The target was an acyl-CoA thioesterase from the Bacteroidota/Chlorobiota group, possibly a single domain of it.

Target sequence: MLKHVSKVRVRYADTDQMKVVYHGRYFEYFEQARGDMLRGLGLPYAEIERQGVLIVVIEAFAKYKKSLTYDDLLEIETTVREAPVAKIRIEYRVFREGDPDPFVEGYTVHSFLNAATGRPTRAPAQLIQLIEEALNVPGQRRA

Starting nanobody, numbered sequentially along its chain: DVQLVESGGGLVQPGGSLRLSCAASESISSNNAMAWYRQGPGEQRELVAVILADGNTLYADSVKGRFTISRDNAKNMVYLLMSNLRPEDTAVYYCNRLSGRPWGQGTQVTVSS

Structure prediction before any mutation:
Amino acid sequence: MLKHVSKVRVRYADTDQMKVVYHGRYFEYFEQARGDMLRGLGLPYAEIERQGVLIVVIEAFAKYKKSLTYDDLLEIETTVREAPVAKIRIEYRVFREGDPDPFVEGYTVHSFLNAATGRPTRAPAQLIQLIEEALNVPGQRRA
Amino acid sequence: DVQLVESGGGLVQPGGSLRLSCAASESISSNNAMAWYRQGPGEQRELVAVILADGNTLYADSVKGRFTISRDNAKNMVYLLMSNLRPEDTAVYYCNRLSGRPWGQGTQVTVSS
């Protein structure tokens, strides 16, 4: 599986009246984490968009186990288990630095659109290739 | 256009260590995920380790805990520190950007008593 870890410091502006991270902010953290993963692979969102493909969220899910607060240092783990064809599923686990148990878990599912027509399309070939290579563990053969 | 040079291979006893080096041009290494691959006799080339542009790493299960990939972006160098080597690690080792072409000549690692 492909895994990536992003670090995010919780800002005061991220918290709500209960002095914890507002539940909706976690989707922004997920976006940052998957953006960091793509950039780390050498294919950032901007490059995919320049190639004429838009990535749009069609499903988002978060399960809130424990609250995080101002000034916590977060480690956001993204996981991709299979290369995309028409969709990509990305999983997220949010940890506080130094704590082995996740505070939030979730996923997003994305589709790919042709930017010129707005119609569904396949994932960019370069993205598929990078993910397939990263997922290819020794002992697996490719045809 | 020769843009990748692997070095540091050799003959080593089981349990030994080697450090492989990869000199890659800026156009290959800058802002890209870099990887080490290996190819044993009669085998397909297989991915061994990946280092992302931000320093995140991935390892094949067969080498996890024994091999360490690293990079020096200022020098456009990628390294593979191999520890506790086994006969099955015998291969030609190649470096490239992830999914990159063309390949360099590679560096031979032979683990034998």

All structures and binding effects described here were computed, and none was tested by experiment.

Round 1 introduced A53I in CDR2 and S99A in CDR3, written together as A53->I/S99->A, and according to the prediction the pair made the binder better at holding the target. I53 kept alanine's packing and backbone-to-backbone hydrogen bond with target G40. A99 lay against target Q129, as serine had, and also reached E133. Elsewhere, binder Y37 and L47 gained packing on target E133 and V137, respectively, and the backbones of binder D61 and target P138 formed a hydrogen bond, while binder L58 lost target L2. Neither mutation could be credited alone, and both were carried forward.

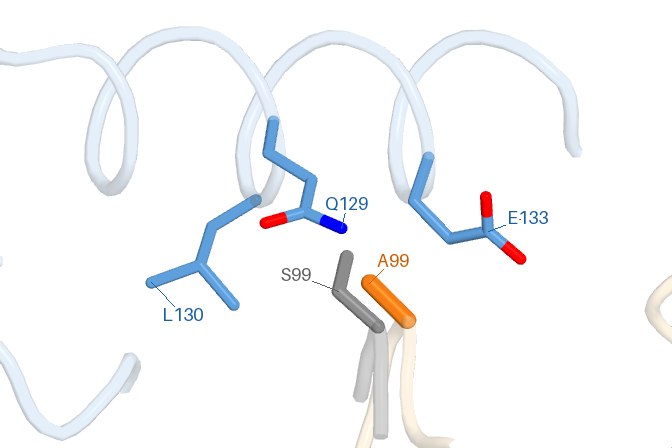
S99->A is shown near target Q129, L130 and E133, with the old side chain gray, the new one orange and target residues blue. Throughout, dashed lines are the polar contacts of just the one model drawn; the description keeps to bonds found in a majority of the models.

In round 2, the predicted change in binding for D54->E, in CDR2, was a large decrease. D54 had rested against target H4, on a strand, and hydrogen-bonded to it. With glutamate, no reliable bound structure emerged. Since the charge was unchanged, the extra length may have been the problem.

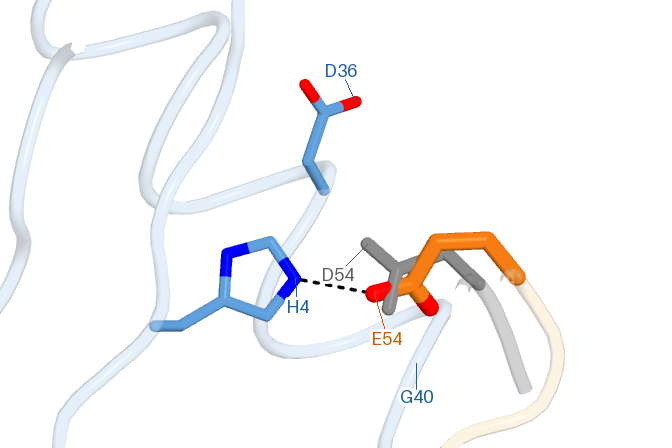
D54->E is shown with target H4, D36 and G40.

Round 3 tried Y59->L in CDR2, and the computed call was that binding went up. Y59 had made a backbone hydrogen bond to target Q140, whereas leucine only grazed V137 in the same loop. The neighboring binder L58 regained its packing on target L2. Leucine's own contacts did not explain the gain, which may have been indirect. L59 joined the best design so far.

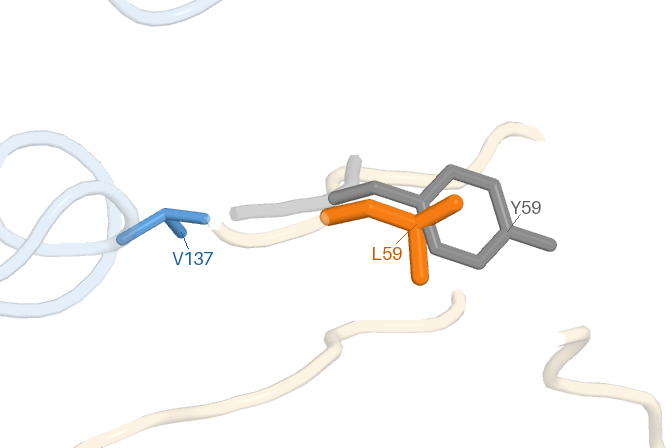
Y59->L is shown beside target V137.

In round 4, the N56->I mutation in CDR2 lowered the binder's predicted affinity. Asparagine had packed on target H4 and hydrogen-bonded to the backbone of V5. Isoleucine kept the packing but had no polar group for the bond, which suggested that this strand needed a hydrogen-bonding partner. N56 stayed.

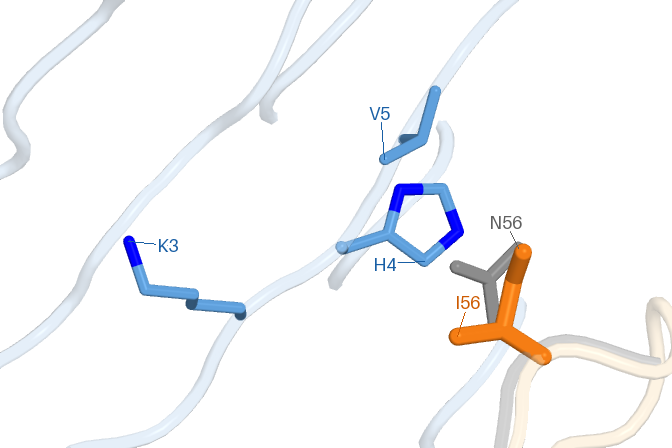
N56->I is shown with target K3, H4 and V5.

Round 5 made L52->M in CDR2, which was predicted to give the binder a better hold on the target. In the best design so far, leucine touched only target G40. Methionine covered both G40 and L41, and binder N56 gained a hydrogen bond to target H4. A flexible, unbranched, nonpolar side chain probably fitted more easily against this end of the helix. M52 was kept.

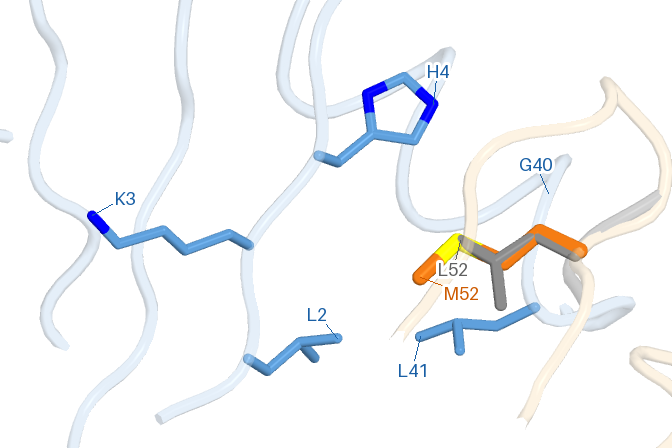
L52->M is shown among target L2, K3, H4, G40 and L41.

For N56->V in round 6, the modeled effect on binding was a decrease. Valine still lay against target H4, but asparagine's hydrogen bonds to H4 and the V5 backbone were gone. Like isoleucine, it offered only nonpolar contact where polar pairing seemed to matter, and it was discarded.

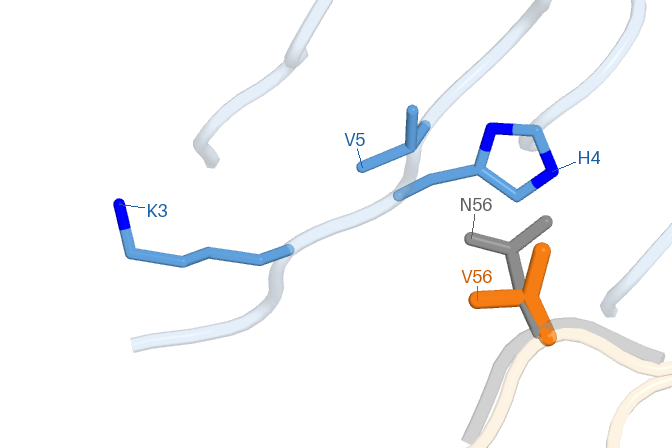
N56->V is shown with target K3, H4 and V5.

Round 7 combined I53->T/L98->S, and predicted binding fell sharply. T53 preserved the contacts with target G40 and added a hydrogen bond to the backbone of R39. In CDR3, L98 had packed on target L130 and E133, which the small, polar serine hardly reached. Binder A99 exchanged its packing on E133 for a backbone hydrogen bond. Lost nonpolar cover on this helix was a plausible cause, although the pairing left the blame uncertain. Neither mutation was kept.

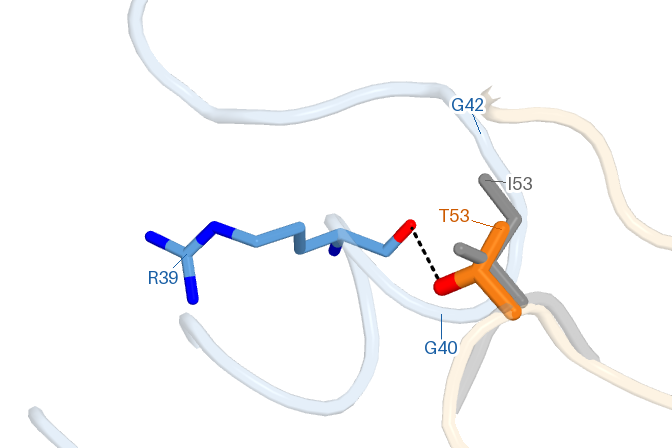
I53->T is shown near target R39, G40 and G42.

In round 8, N56->A reduced the binder's expected affinity. Alanine made only glancing contact with target H4 and could not form asparagine's hydrogen bonds to H4 or V5. Shrinking the side chain was thus no remedy, which argued that bulk alone had not been the trouble with isoleucine and valine.

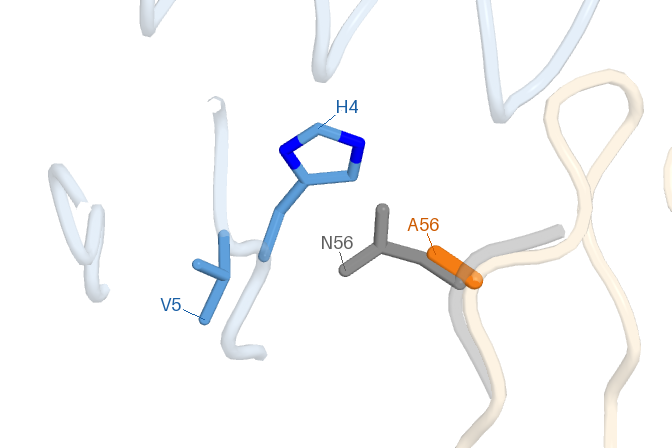
N56->A is shown beside target H4 and V5.

Round 9 tested M52->N, which according to the prediction left the binder far worse at holding the target. Methionine had lain across target G40 and L41, but the asparagine variant could not be placed on the target with confidence. A short, polar amide was presumably a poor match for that nonpolar patch, and M52 remained.

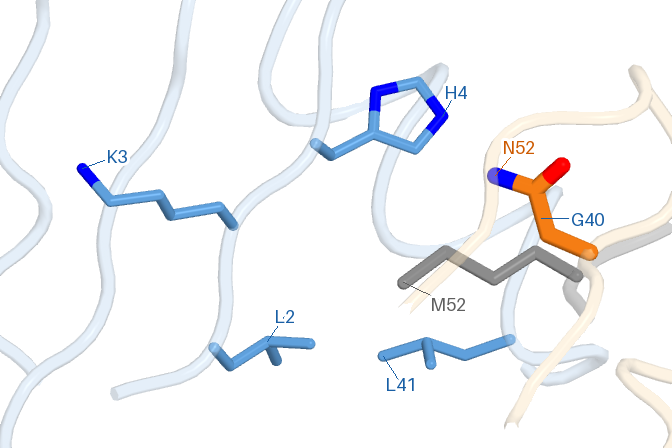
M52->N is shown among target L2, K3, H4, G40 and L41.

The computed result of L98->Y in round 10 was a decrease in binding. Tyrosine kept leucine's packing on target L130 and E133, extended to L41, and hydrogen-bonded to the backbones of L130 and A134. Binder A99, however, lost its packing on E133. The added contacts did not account for the outcome, though the larger ring may have disturbed the seating of CDR3. L98 was retained.

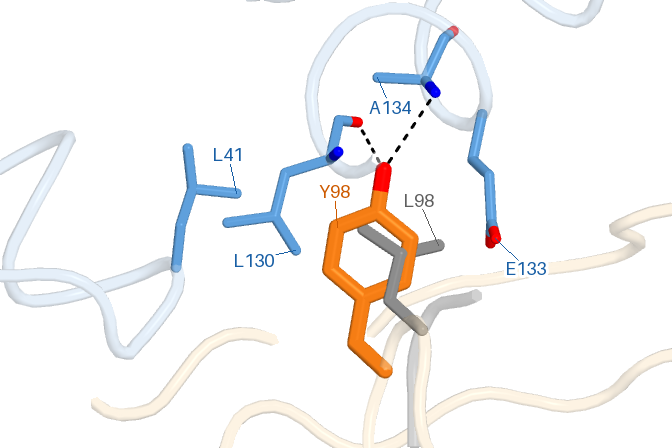
L98->Y is shown with target L41, L130, E133 and A134.

Round 11 made A99->E, and the prediction had binding far down. Alanine had sat against target E133. Glutamate touched Q129 and L130 as well, and binder D54 gained packing on target H4, but the new carboxylate lay close to that of E133. Repulsion between these negative charges probably outweighed the broader contact, and A99 stayed.

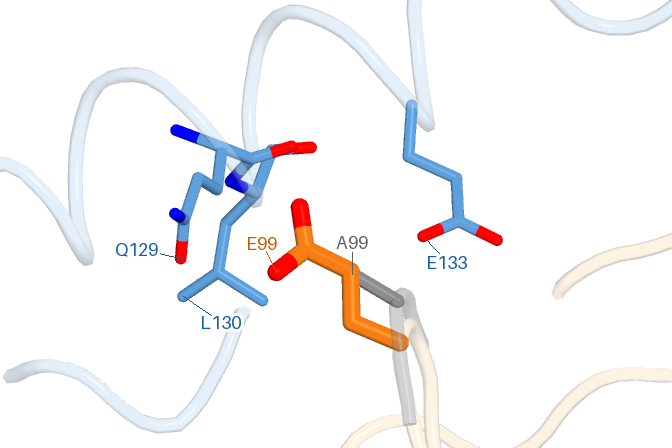
A99->E is shown near target Q129, L130 and E133.

In round 12, N56->D greatly reduced the binder's modeled affinity. Aspartate, almost identical to asparagine in shape, kept the packing on target H4 and the hydrogen bond to the V5 backbone, but lost the bond to H4. That loss alone hardly explained the size of the drop, since valine and alanine had lost more and fared better. Placing a charge at the interface, near binder D54, may have carried an additional cost.

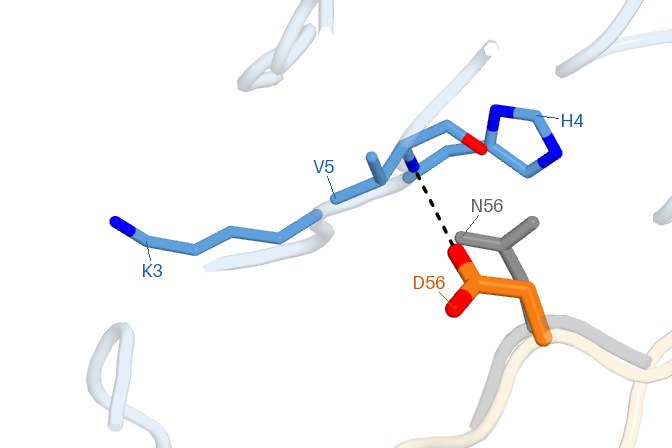
N56->D is shown with target K3, H4 and V5.

Round 13 paired A33->T in CDR1 with M52->F, and the binder was predicted to hold the target much less well. A33 had packed on target L41, whereas threonine hydrogen-bonded to the backbones of G40 and L41. F52 kept methionine's contacts and spread onto target L2 and H4, while binder N56 lost its hydrogen bond to H4. The ring may have crowded that histidine, or threonine may have spoiled a close nonpolar fit. The effects could not be separated, and both mutations were dropped.

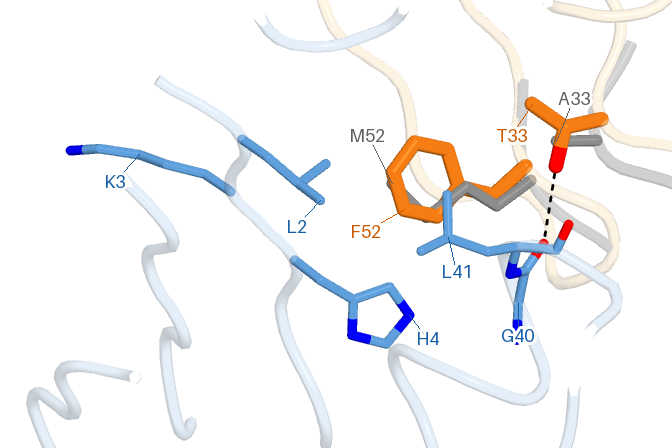
A33->T/M52->F is shown among target L2, K3, H4, G40 and L41.

For N56->M in round 14, the expected change in binding was a steep decrease. Methionine packed on target H4 and V5 but reproduced none of asparagine's hydrogen bonds. Again, nonpolar contact appeared unable to replace them, although the contacts did not show why methionine fared worse than the other nonpolar residues.

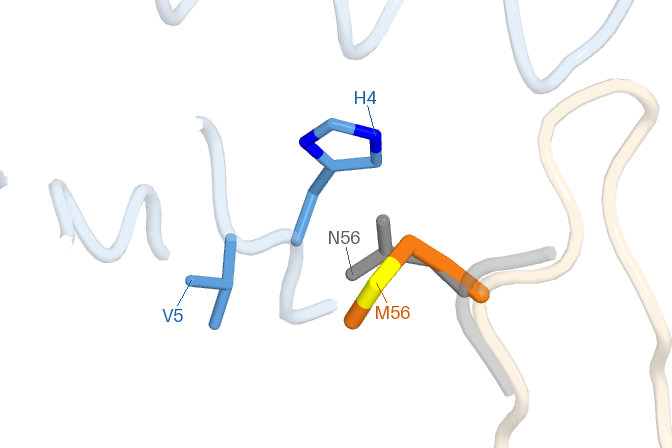
N56->M is shown beside target H4 and V5.

Round 15 tried M52->R, and computed binding was sharply down. In place of methionine's packing on target G40 and L41, there was no dependable model of the complex. Arginine is long and flexible like methionine, so its bulky, charged tip was the likely mismatch. Together with asparagine, it suggested that this site tolerated polar groups poorly.

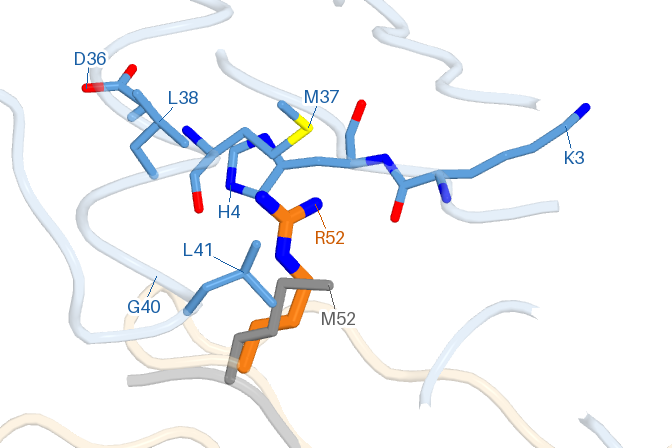
M52->R is laid onto the earlier design's pose, near target H4, D36, G40 and L41.

In round 16, I53->N/A99->K strongly decreased the binder's predicted affinity. Like threonine, N53 kept the contacts with target G40 and added a hydrogen bond to the R39 backbone. K99 packed on target Q129 instead of E133 and formed no salt bridge with that glutamate, despite its opposite charge. Losing alanine's close fit may have contributed, but neither mutation was tested alone, and neither was kept.

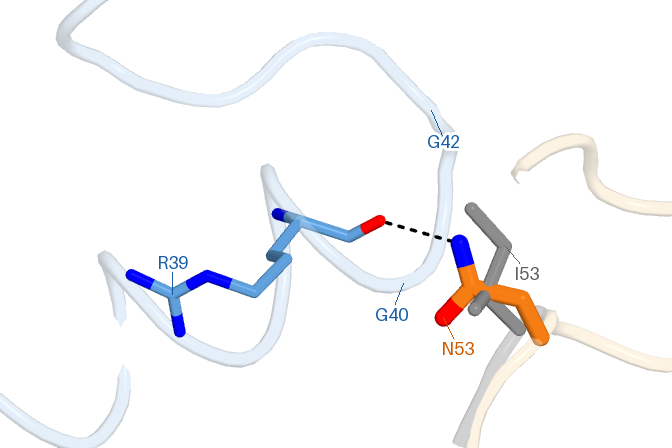
I53->N is shown near target R39, G40 and G42.

The best design overall was the one reached in round 5, carrying L52->M/A53->I/Y59->L/S99->A. It was predicted to bind far better than the starting nanobody, with a confidently modeled interface.

Final sequence: DVQLVESGGGLVQPGGSLRLSCAASESISSNNAMAWYRQGPGEQRELVAVIMIDGNTLLADSVKGRFTISRDNAKNMVYLLMSNLRPEDTAVYYCNRLAGRPWGQGTQVTVSS

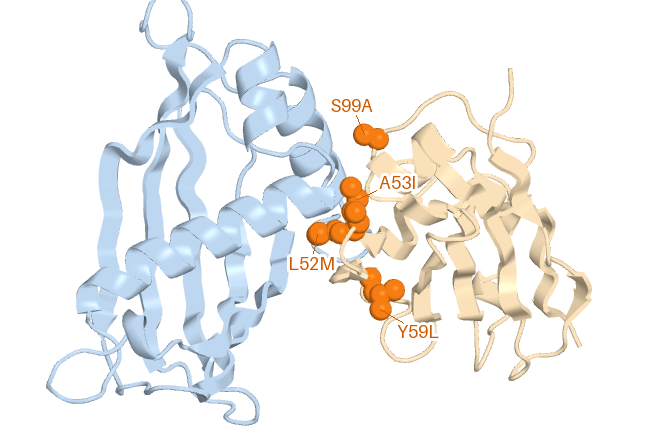
The final complex is shown with the target pale blue, the binder pale orange and the side chains that differ from the start as orange spheres.

The predictions favored a binder that met target G40 and L41 with nonpolar side chains: a small A33, a flexible M52, and I53, whose backbone also bonded to G40. Asparagine and arginine at binder position 52 were strongly disfavored. Polar residues at 33 and 53 and phenylalanine at 52 also appeared in poorer designs, but only in paired mutations. Along the target strand at H4 and V5, the preference was for precise hydrogen bonding from a short, acidic D54 and a neutral N56, which outperformed every replacement tried.

On the target helix bearing L130 and E133, the models favored a medium-sized, nonpolar L98 and a small, uncharged A99. Binder Y37 hydrogen-bonded to E133, while L47, L58 and A60 packed along the stretch from E133 to P138, and leucine was preferred to tyrosine at binder position 59. The changes to avoid, by these predictions, were a longer acid at 54, a nonpolar or acidic residue at 56, tyrosine at 98 and a negative charge beside target E133. Extra contacts did not raise predicted binding when they came at the expense of the existing fit.